The surface this nanobody covers is a patch of strands, loops and helix on a single-stranded DNA-binding protein from Bacillaceae, where aromatic and small nonpolar side chains lie among charged ones. Nothing here was measured at the bench: the structures and the effects on binding were all predicted by computation.

The target sequence: MFNEIMLVGRLTKDPELRYTSDGVPVANVTLAVSRPFKNAAGEVEADFVNCTLWRKTAVNTAEYCEKGSIIGLSGRIQTRQYVNSEGERTFITEVVARSVRFLGESRKAHEPADA

The starting nanobody: QVQLQESGGGLVQPGGSLRLSCAASGFIIRSDIMYWVRQAPEKGLEWVSTIASIGGTIYYKDSVKGRFTVSRDNAKNTLYLQMNSLKPEDAAQYYCAKDRDDGSTSPKLSEETLYRGQGTQVTVSS

Predicted starting complex, target first:
């Protein structure tokens, strides 16, 4: 069955690399993906897409990217559910990345004057 | 063709040291993410360390941090694992590994998602 997604967007926060208890690298990021049109107020809105990165894509993205980095991502859509604090089933839709391309500066910014 | 050859294993007493080597061919280790993984009898692969591509950070499983050090020699296309203060729980077959081209979406480090060599045995006597 077909399940493919391709996105270009900006990271909304610095990626944080984690390791599962079985040693698998993972990072959860949110991409801000601009819509290709303006709303009634003349502004371009964004869609905020939750993405899960595994293995080498997680490690590379965490090493080379920061908040605001522009990336291209291909992958699949995956859904999962959990029970919230009120006992209600909640469904989450996320993108599981297959590959990531760094489309802007891949180096973290530094703040040499803030000391 | 990707090939990985591990060496340097052996028998040591608890508290001892070993240095493992992983000679790579068919790809450039500088341009890829490399892993050290290990497998004890009747267990699955256990992640030990990740060394990222050029200029990359090295990540370790908590139980080996401070005792194990990963390095690589890009000129020799070789990855190393220096193991100090070895414990009985470190005894295993050790492999260096890289992701298969289609393995990066899987949450599991396994033979289906990794290229690895034949491994080298580390035995820690009590």
């Amino acid at each position: 069955m077909f399940n493919e997604i391709m996105l270009v967007g900006r990271l909304t926060k610095d990626p944080e690399l984690r390791y599962t208890s079985d040693g698998v690298p993972v990072a959860n990021v949110t991409l801000a993906v601009s819509r290709p049109f303006k709303n009634a107020a003349g502004e371009v809105e964004a869609d905020f897409v939750n993405c899960t990165l595994w293995r080498k894509t997680a490690v590379n993205t965490a090493e080379y990217c920061e908040k605001g980095s522009i990336i291209g991502l291909s992958g699949r859509i995956q859904t999962r559910q959990y029970v919230n604090s009120e006992g209600e089933r909640t469904f989450i839709t996320e993108v599981v990345a297959r590959s990531v391309r760094f489309l802007g500066e891949s180096r973290k910014a530094h703040e040499p004057a803030d000391a | 063709q990707v090939q990985l050859q591990e060496s340097g294993g052996g028998l040591v007493q608890p508290g001892g040291s070993l240095r493992l080597s992983c000679a790579a061919s068919g790809f450039i280790i500088r341009s890829d993410i490399m892993y050290w993984v290990r497998q004890a009898p009747e267990k699955g692969l256990e992640w030990v360390s990740t060394i990222a591509s050029i200029g990359g950070t090295i990540y370790y499983k908590d139980s080996v941090k401070g005792r194990f050090t990963v390095s690589r020699d890009n000129a020799k296309n070789t990855l190393y694992l220096q193991m100090n203060s070895l414990k009985p729980e470190d005894a295993a077959q050790y492999y260096c590994a890289k992701d298969r081209d289609d393995g990066s979406t899987s949450p599991k480090l396994s033979e289906e998602t990794l290229y690895r060599g034949q491994g080298t045995q580390v035995t820690v006597s009590s």

Residues are numbered sequentially along each chain, not by an antibody scheme. At the start, the binder's CDR3 loop lay around the target's Trp54, Arg55 and Arg98. CDR1 met the helix at the target's Lys56, Val59 and Asn60, while CDR2 and the framework spanned from that helix to the target's Tyr19. Each edit was made in the working design, meaning the best nanobody so far.

## Design 1: Ser104→Asp

Ser104, in the binder's CDR3, only grazed the target's Trp54, Arg55, Lys56 and Arg98. With aspartate there, predicted binding was about the same, and the edit was left behind. Asp104 rested against the target's Arg55, but the binder's Gly103 lost its backbone hydrogen bond to that arginine, so gain and loss may have cancelled.

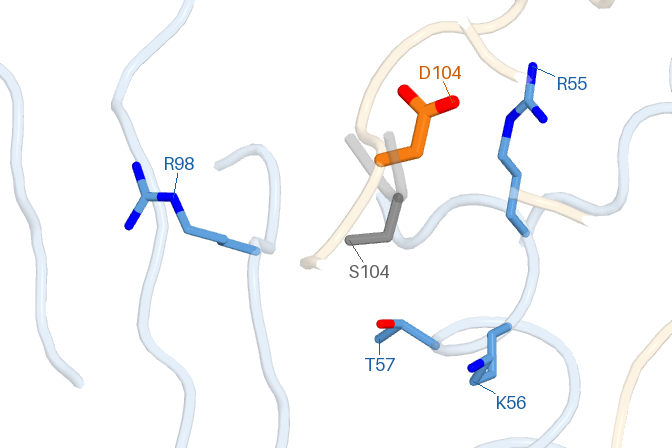
Ser104→Asp, with the old side chain gray, the new one orange, and the target's Arg55, Lys56, Thr57 and Arg98 blue. Here and below, any dashes link polar atoms that lie close in one sampled model; a bond that most other predictions lack is treated as absent in the text.

## Design 2: Thr105→Ile

Next along CDR3, Thr105 leaned on the target's Arg98. Isoleucine left predicted affinity essentially unchanged, so threonine stayed. The new side chain met the same arginine, suggesting that this contact did not need threonine's hydroxyl.

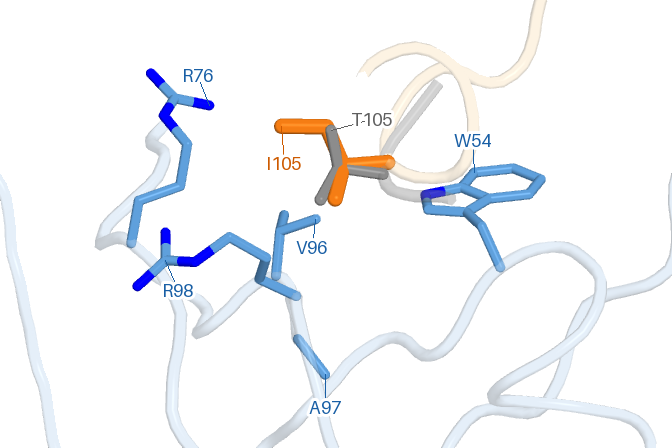
Thr105→Ile with the target's Trp54, Val96 and Arg98.

## Design 3: Ile54→Ala

In CDR2, Ile54 hydrogen-bonded through its backbone to the target's Tyr64. The alanine variant was predicted to bind about as tightly and was not kept. Ala54 only brushed the target's Glu63, Tyr64 and His110, so neither the bond nor the larger side chain seemed to contribute much at this stage.

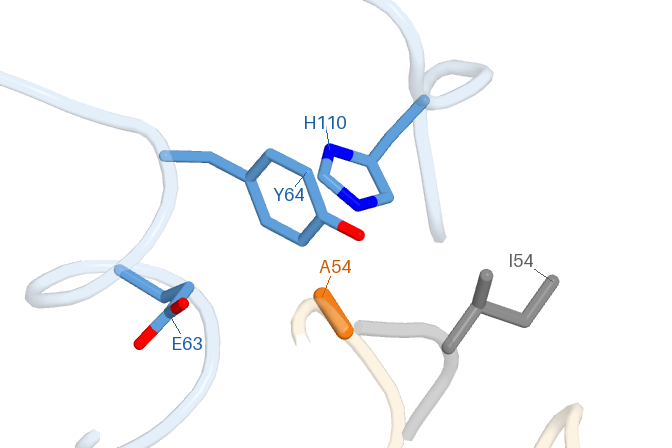
Ile54→Ala with the target's Glu63, Tyr64 and His110, the old binder laid onto the new pose.

## Design 4: Thr57→Arg

Thr57, also in CDR2, made only glancing contact with the target's Glu63. Arginine made no appreciable difference to predicted binding, and the working design stood. Although it could in principle pair with glutamate, Arg57 merely skimmed the target's Leu17, which may be why the added charge brought nothing.

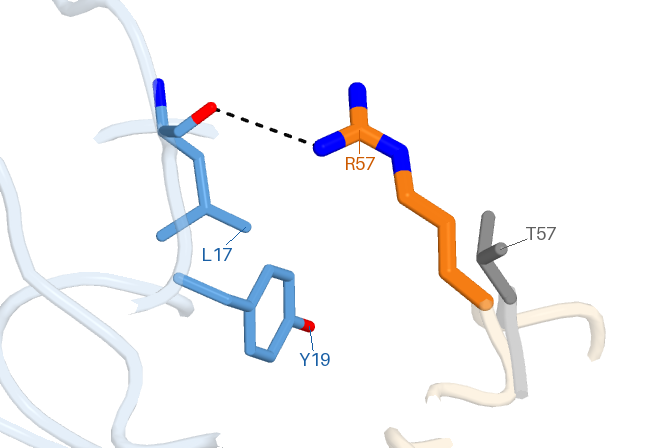
Thr57→Arg with the target's Leu17 and Tyr19, the old binder laid onto the new pose.

## Design 5: Pro107→Leu

Pro107 in CDR3 sat against the target's Trp54. With leucine, the nanobody was predicted to bind more weakly, so proline remained. The modelled complex was too uncertain to read contacts from. Proline stiffens a loop and fits well against aromatic rings, and either property may have been missed.

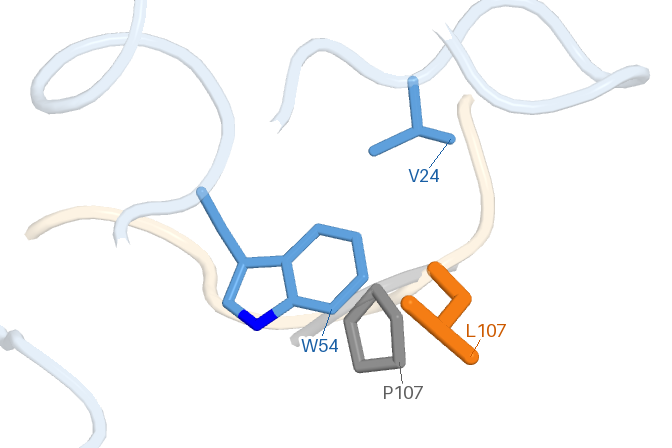
Pro107→Leu with the target's Val24 and Trp54.

## Design 6: Ser104→Val

Valine replaced CDR3's Ser104, with its faint contacts to the target's Trp54, Arg55, Lys56 and Arg98. Predicted affinity held steady, and serine was retained. Val104 lay against the target's Lys56, while the binder's Gly103 again lost its backbone bond to the target's Arg55. Charged or nonpolar, a larger residue here apparently traded one contact for another.

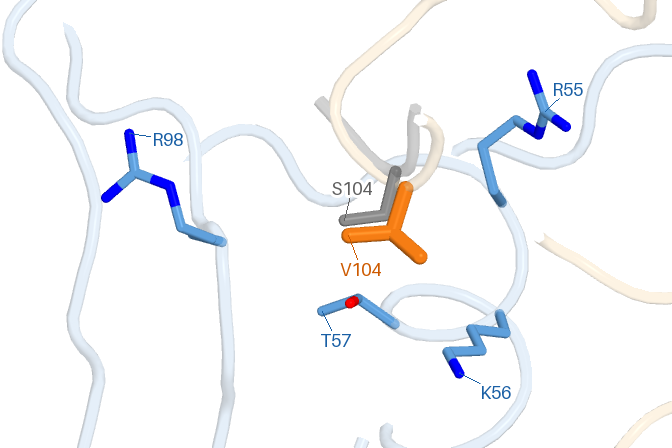
Ser104→Val with the target's Arg55, Lys56, Thr57 and Arg98.

## Design 7: Ser106→Gln

The backbone of Ser106, in CDR3, formed a hydrogen bond with the target's Arg55. Predicted binding was much the same with glutamine, which was set aside. The bond persisted, and a contact made by the main chain probably depended little on the side chain attached.

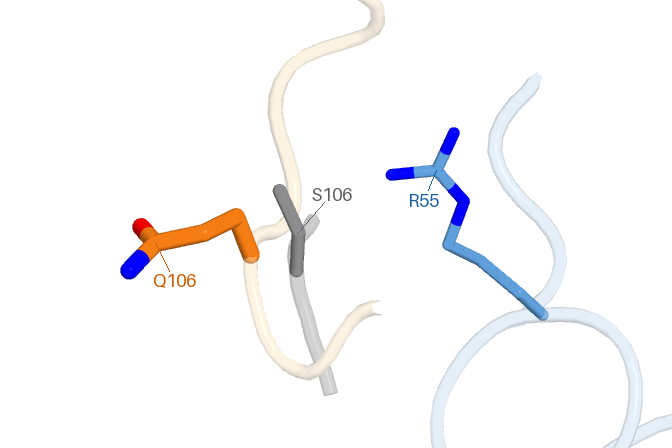
Ser106→Gln with the target's Arg55.

## Design 8: Thr50→Ile

Thr50 in CDR2 rested on Val59 of the target's helix. Predicted affinity decreased sharply with isoleucine, and the edit was dropped. No reliable arrangement of the complex emerged, so the cause could only be inferred: there may have been no room for the extra bulk, or the hydroxyl may have mattered.

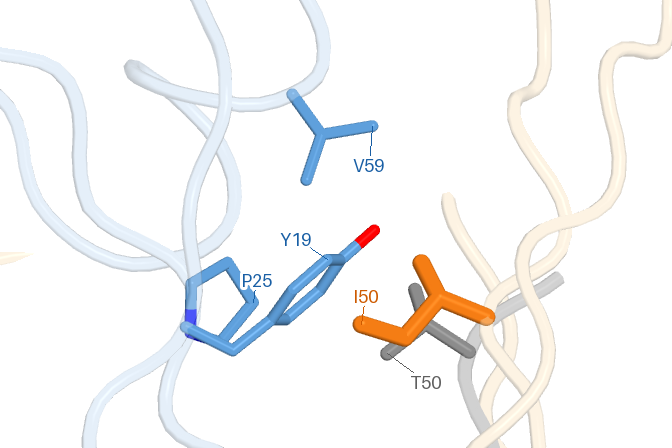
Thr50→Ile with the target's Tyr19, Pro25 and Val59.

## Design 9: Asp99→Leu

Asp99 in CDR3 lay against the target's Arg55 and formed a salt bridge with it. The leucine variant was predicted to bind far more weakly and was discarded. It could not be placed on the target with confidence. Leucine resembles aspartate in shape but has no charge, which pointed to the lost salt bridge as the likely cause.

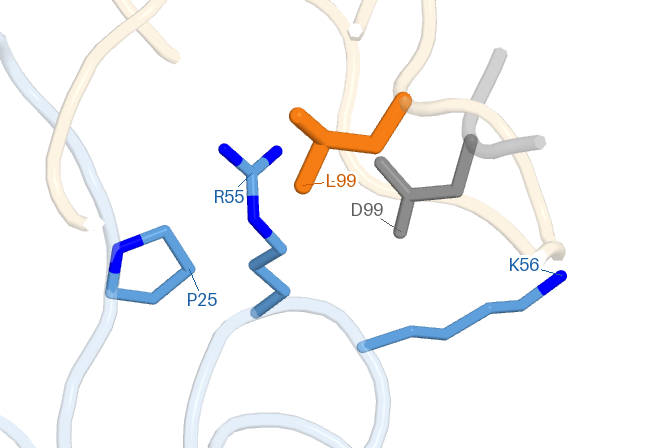
Asp99→Leu with the target's Pro25, Arg55 and Lys56.

## Design 10: Leu109→Ile

Leu109, further along CDR3, also pressed against the target's Arg55. With isoleucine, predicted affinity increased, and this became the working design.

Ile109 lay on the target's Val24 instead. The target's Arg55 gained a contact with the binder's Ile33 and a hydrogen bond from its Tyr35, while losing the backbone bond from its Thr113. The binder's Thr105 also reached the target's Val96. Moving the side chain's branch closer to the backbone may have let the loop and its neighbours settle into a better fit.

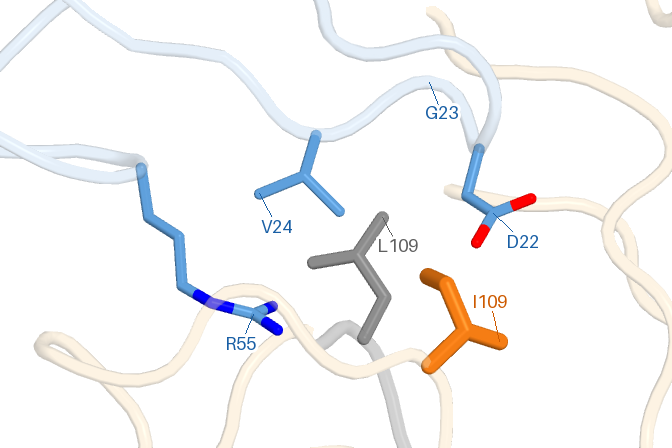
Leu109→Ile with the target's Asp22, Gly23, Val24 and Arg55.

## Design 11: Thr105→Pro

CDR3's Thr105 now touched both Val96 and Arg98 on a target strand. Predicted binding was weaker with proline, so threonine stayed. Pro105 kept only the Val96 contact, although the binder's Thr50 gained one with the target's Tyr19. Losing the target's Arg98, or constraining the loop in this arrangement, may have outweighed that gain.

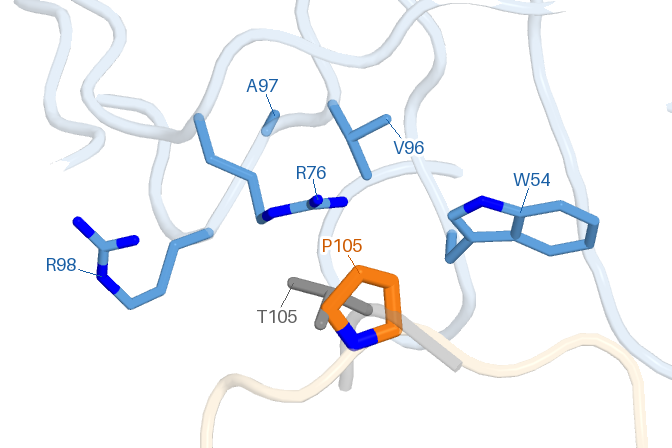
Thr105→Pro with the target's Trp54, Val96 and Arg98.

## Design 12: Tyr35→Glu

Tyr35 in CDR1 was hydrogen-bonded to the target's Arg55. Glutamate made predicted binding far weaker and was not adopted. The model gave no dependable picture of the new contacts. An acid near arginine sounds attractive, but glutamate is shorter than tyrosine and may have left a cavity or a poorly paired charge.

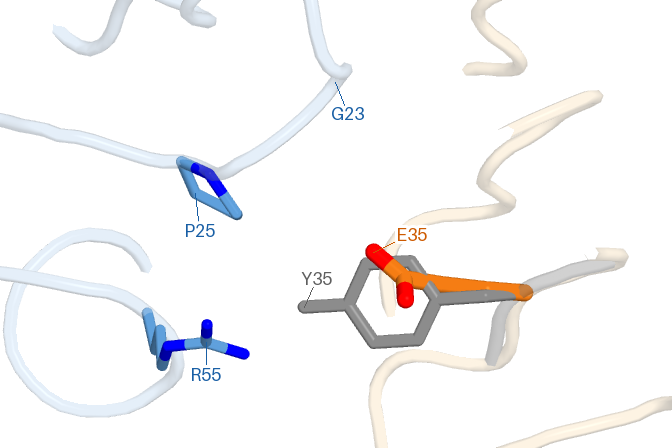
Tyr35→Glu with the target's Gly23, Pro25 and Arg55, the variant laid onto the earlier design's pose.

## Design 13: Gly103→Asn

Gly103 in CDR3 made a backbone hydrogen bond to the target's Arg55. The asparagine variant was predicted to bind more tightly, and the edit joined Leu109→Ile in the working design.

Asn103 itself scarcely reached the target's Arg98. Elsewhere, the binder's Ile33, Thr50 and Ala52 gained contacts with the target's Pro25, Tyr19 and Val59, respectively, while the binder's Ile54 came away from the target's Glu63. The benefit therefore seemed indirect, perhaps a change in how the whole nanobody sat.

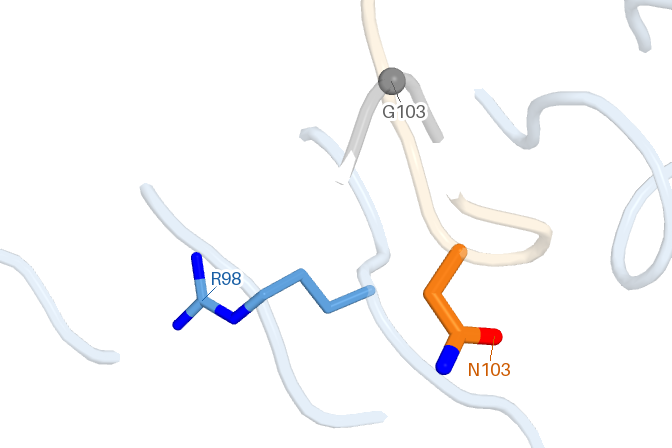
Gly103→Asn with the target's Arg98, the old binder laid onto the new pose.

## Design 14: Thr105→Pro

In this working design, CDR3's Thr105 lay against the target's Trp54 and Val96 and hydrogen-bonded to its Arg76. Proline left predicted affinity about level and was not carried forward. Of those partners, Pro105 kept only Trp54. However, the binder's Asp102 gained a hydrogen bond between backbones with the target's Lys56, and the binder's Asn103 bonded to the backbone of the target's Arg98, possibly making up the difference.

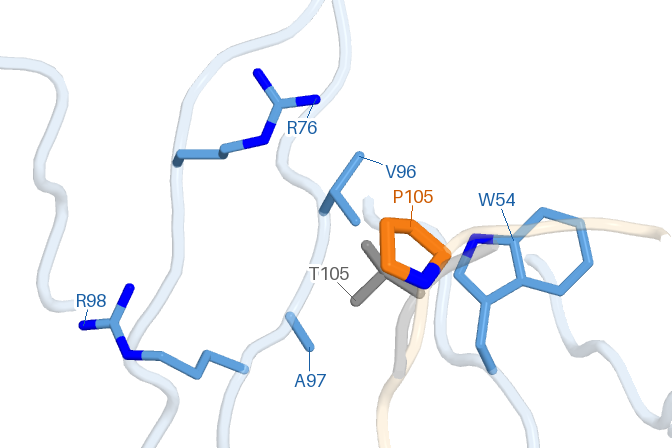
Thr105→Pro with the target's Trp54, Arg76, Val96 and Arg98.

## Design 15: Ser53→Gly

Ser53 in CDR2 was only in light contact with the target's Val59 and Glu63. Predicted binding was stronger with glycine, and the working design took on this edit too.

Gly53 touched the same residues just as lightly, but the backbones of the binder's Ile54 and Gly55 now hydrogen-bonded to the target's Glu63. The binder's Asp32 also met the target's Lys56. Glycine allows backbone angles that other residues resist, which may have let CDR2 turn toward the glutamate.

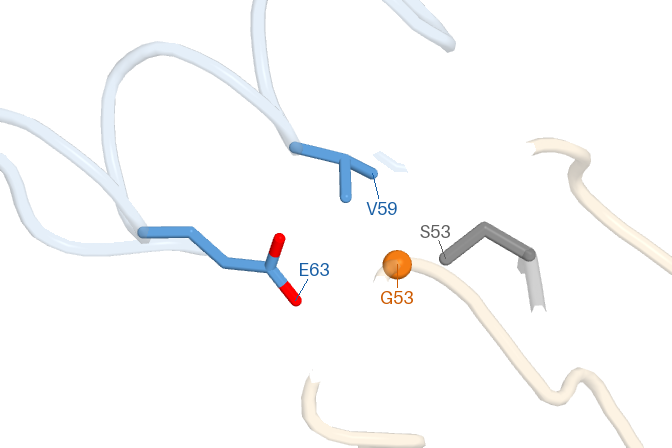
Ser53→Gly with the target's Val59 and Glu63.

## Design 16: Ser31→Lys

Ser31 in CDR1 lay just within reach of the target's Lys56. Predicted affinity hardly moved with lysine, and serine remained. Lys31 was equally marginal in its contact, probably too peripheral for the like charges to matter.

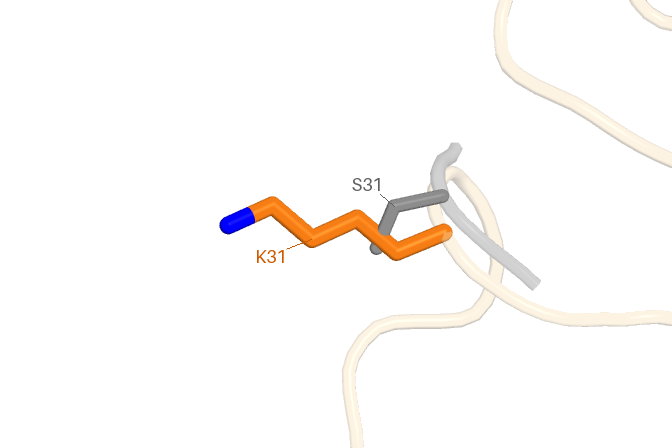
Ser31→Lys, with no target residue close enough to be drawn.

## Design 17: Thr105→Pro

With Gly53 in the binder, CDR3's Thr105 rested on the target's Trp54 and Val96. The proline variant was predicted to bind about equally well, leaving the working design as it was.

Pro105 held on to Trp54 alone. The binder's Asp102 gained a bond between backbones with the target's Lys56, and the binder's Pro107 met the target's Thr20, but the binder's Asp32 lost its contact and salt bridge with that lysine. In all three backgrounds, proline seemed to redistribute contacts without a net benefit.

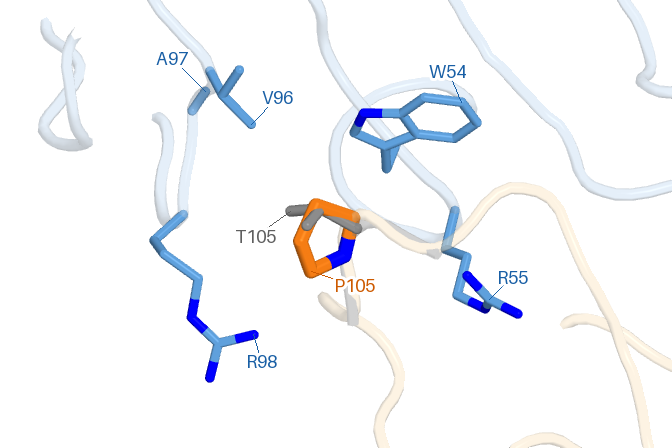
Thr105→Pro with the target's Trp54, Arg55 and Val96.

## Design 18: Ala52→Leu

Ala52 in CDR2 sat against the target's Val59. Predicted affinity decreased with leucine, so alanine was kept. Leu52 still touched that valine, but the binder lost Asp32's packing against the target's Lys56, Thr50's against the target's Tyr19, and Ile54's backbone bond to the target's Glu63. The larger side chain probably wedged the two surfaces apart.

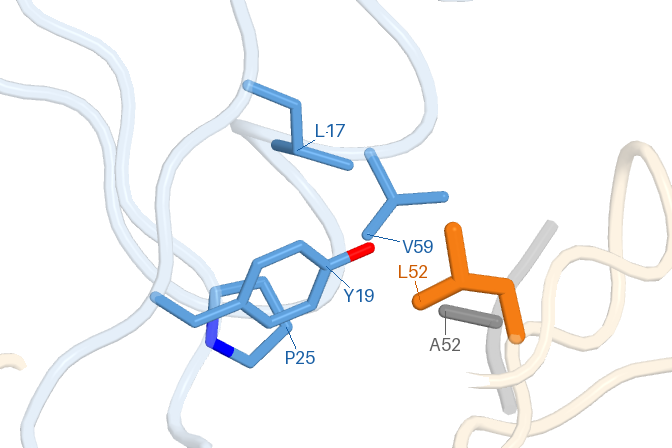
Ala52→Leu with the target's Leu17, Tyr19, Pro25 and Val59.

## The final design

The best of the series was design 15, carrying Ser53→Gly, Gly103→Asn and Leu109→Ile. It was predicted to bind far more tightly than the start, and its interface was modelled with moderate confidence.

Its sequence: QVQLQESGGGLVQPGGSLRLSCAASGFIIRSDIMYWVRQAPEKGLEWVSTIAGIGGTIYYKDSVKGRFTVSRDNAKNTLYLQMNSLKPEDAAQYYCAKDRDDNSTSPKISEETLYRGQGTQVTVSS

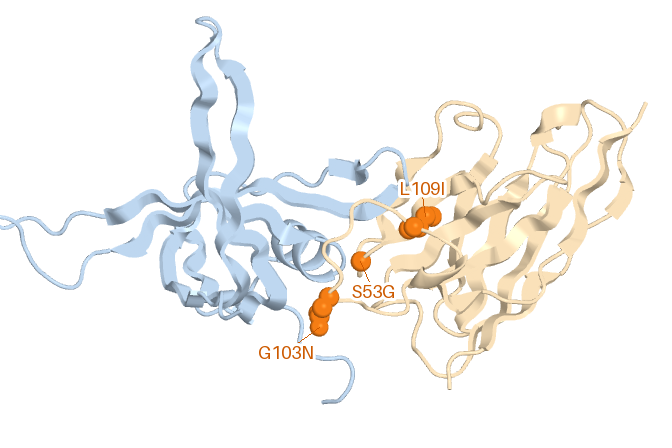
The whole final complex, with the target pale blue, the binder pale orange, and side chains that differ from the start as orange spheres.

## What this target wants

The predictions favored a binder that surrounded the target's Arg55, with an acid at binder position 99 and backbone hydrogen bonds from positions 104, 106 and 108. The binder's Asp32 and Asp102 added salt bridges to the target's neighbouring Lys56.

Around those charges, the predictions favored a close fit. The binder's Pro107 and Thr105 covered the target's Trp54, its nonpolar Ile33 and small Ala52 met the target's Val59, and its Thr50 and Tyr59 lay against the target's Tyr19. Glycine at binder position 53 appeared to help the CDR2 backbone reach the target's Glu63, while the binder's Asn103 and Ile109 seemed to act largely through contacts made elsewhere.

The edits tried at binder positions 31, 54, 57, 104 and 106 made little predicted difference, and proline at 105 never helped. The changes to avoid, by these predictions, were extra nonpolar bulk at binder positions 50 and 52, leucine in place of the acid at 99 or the proline at 107, and glutamate in place of the tyrosine at 35.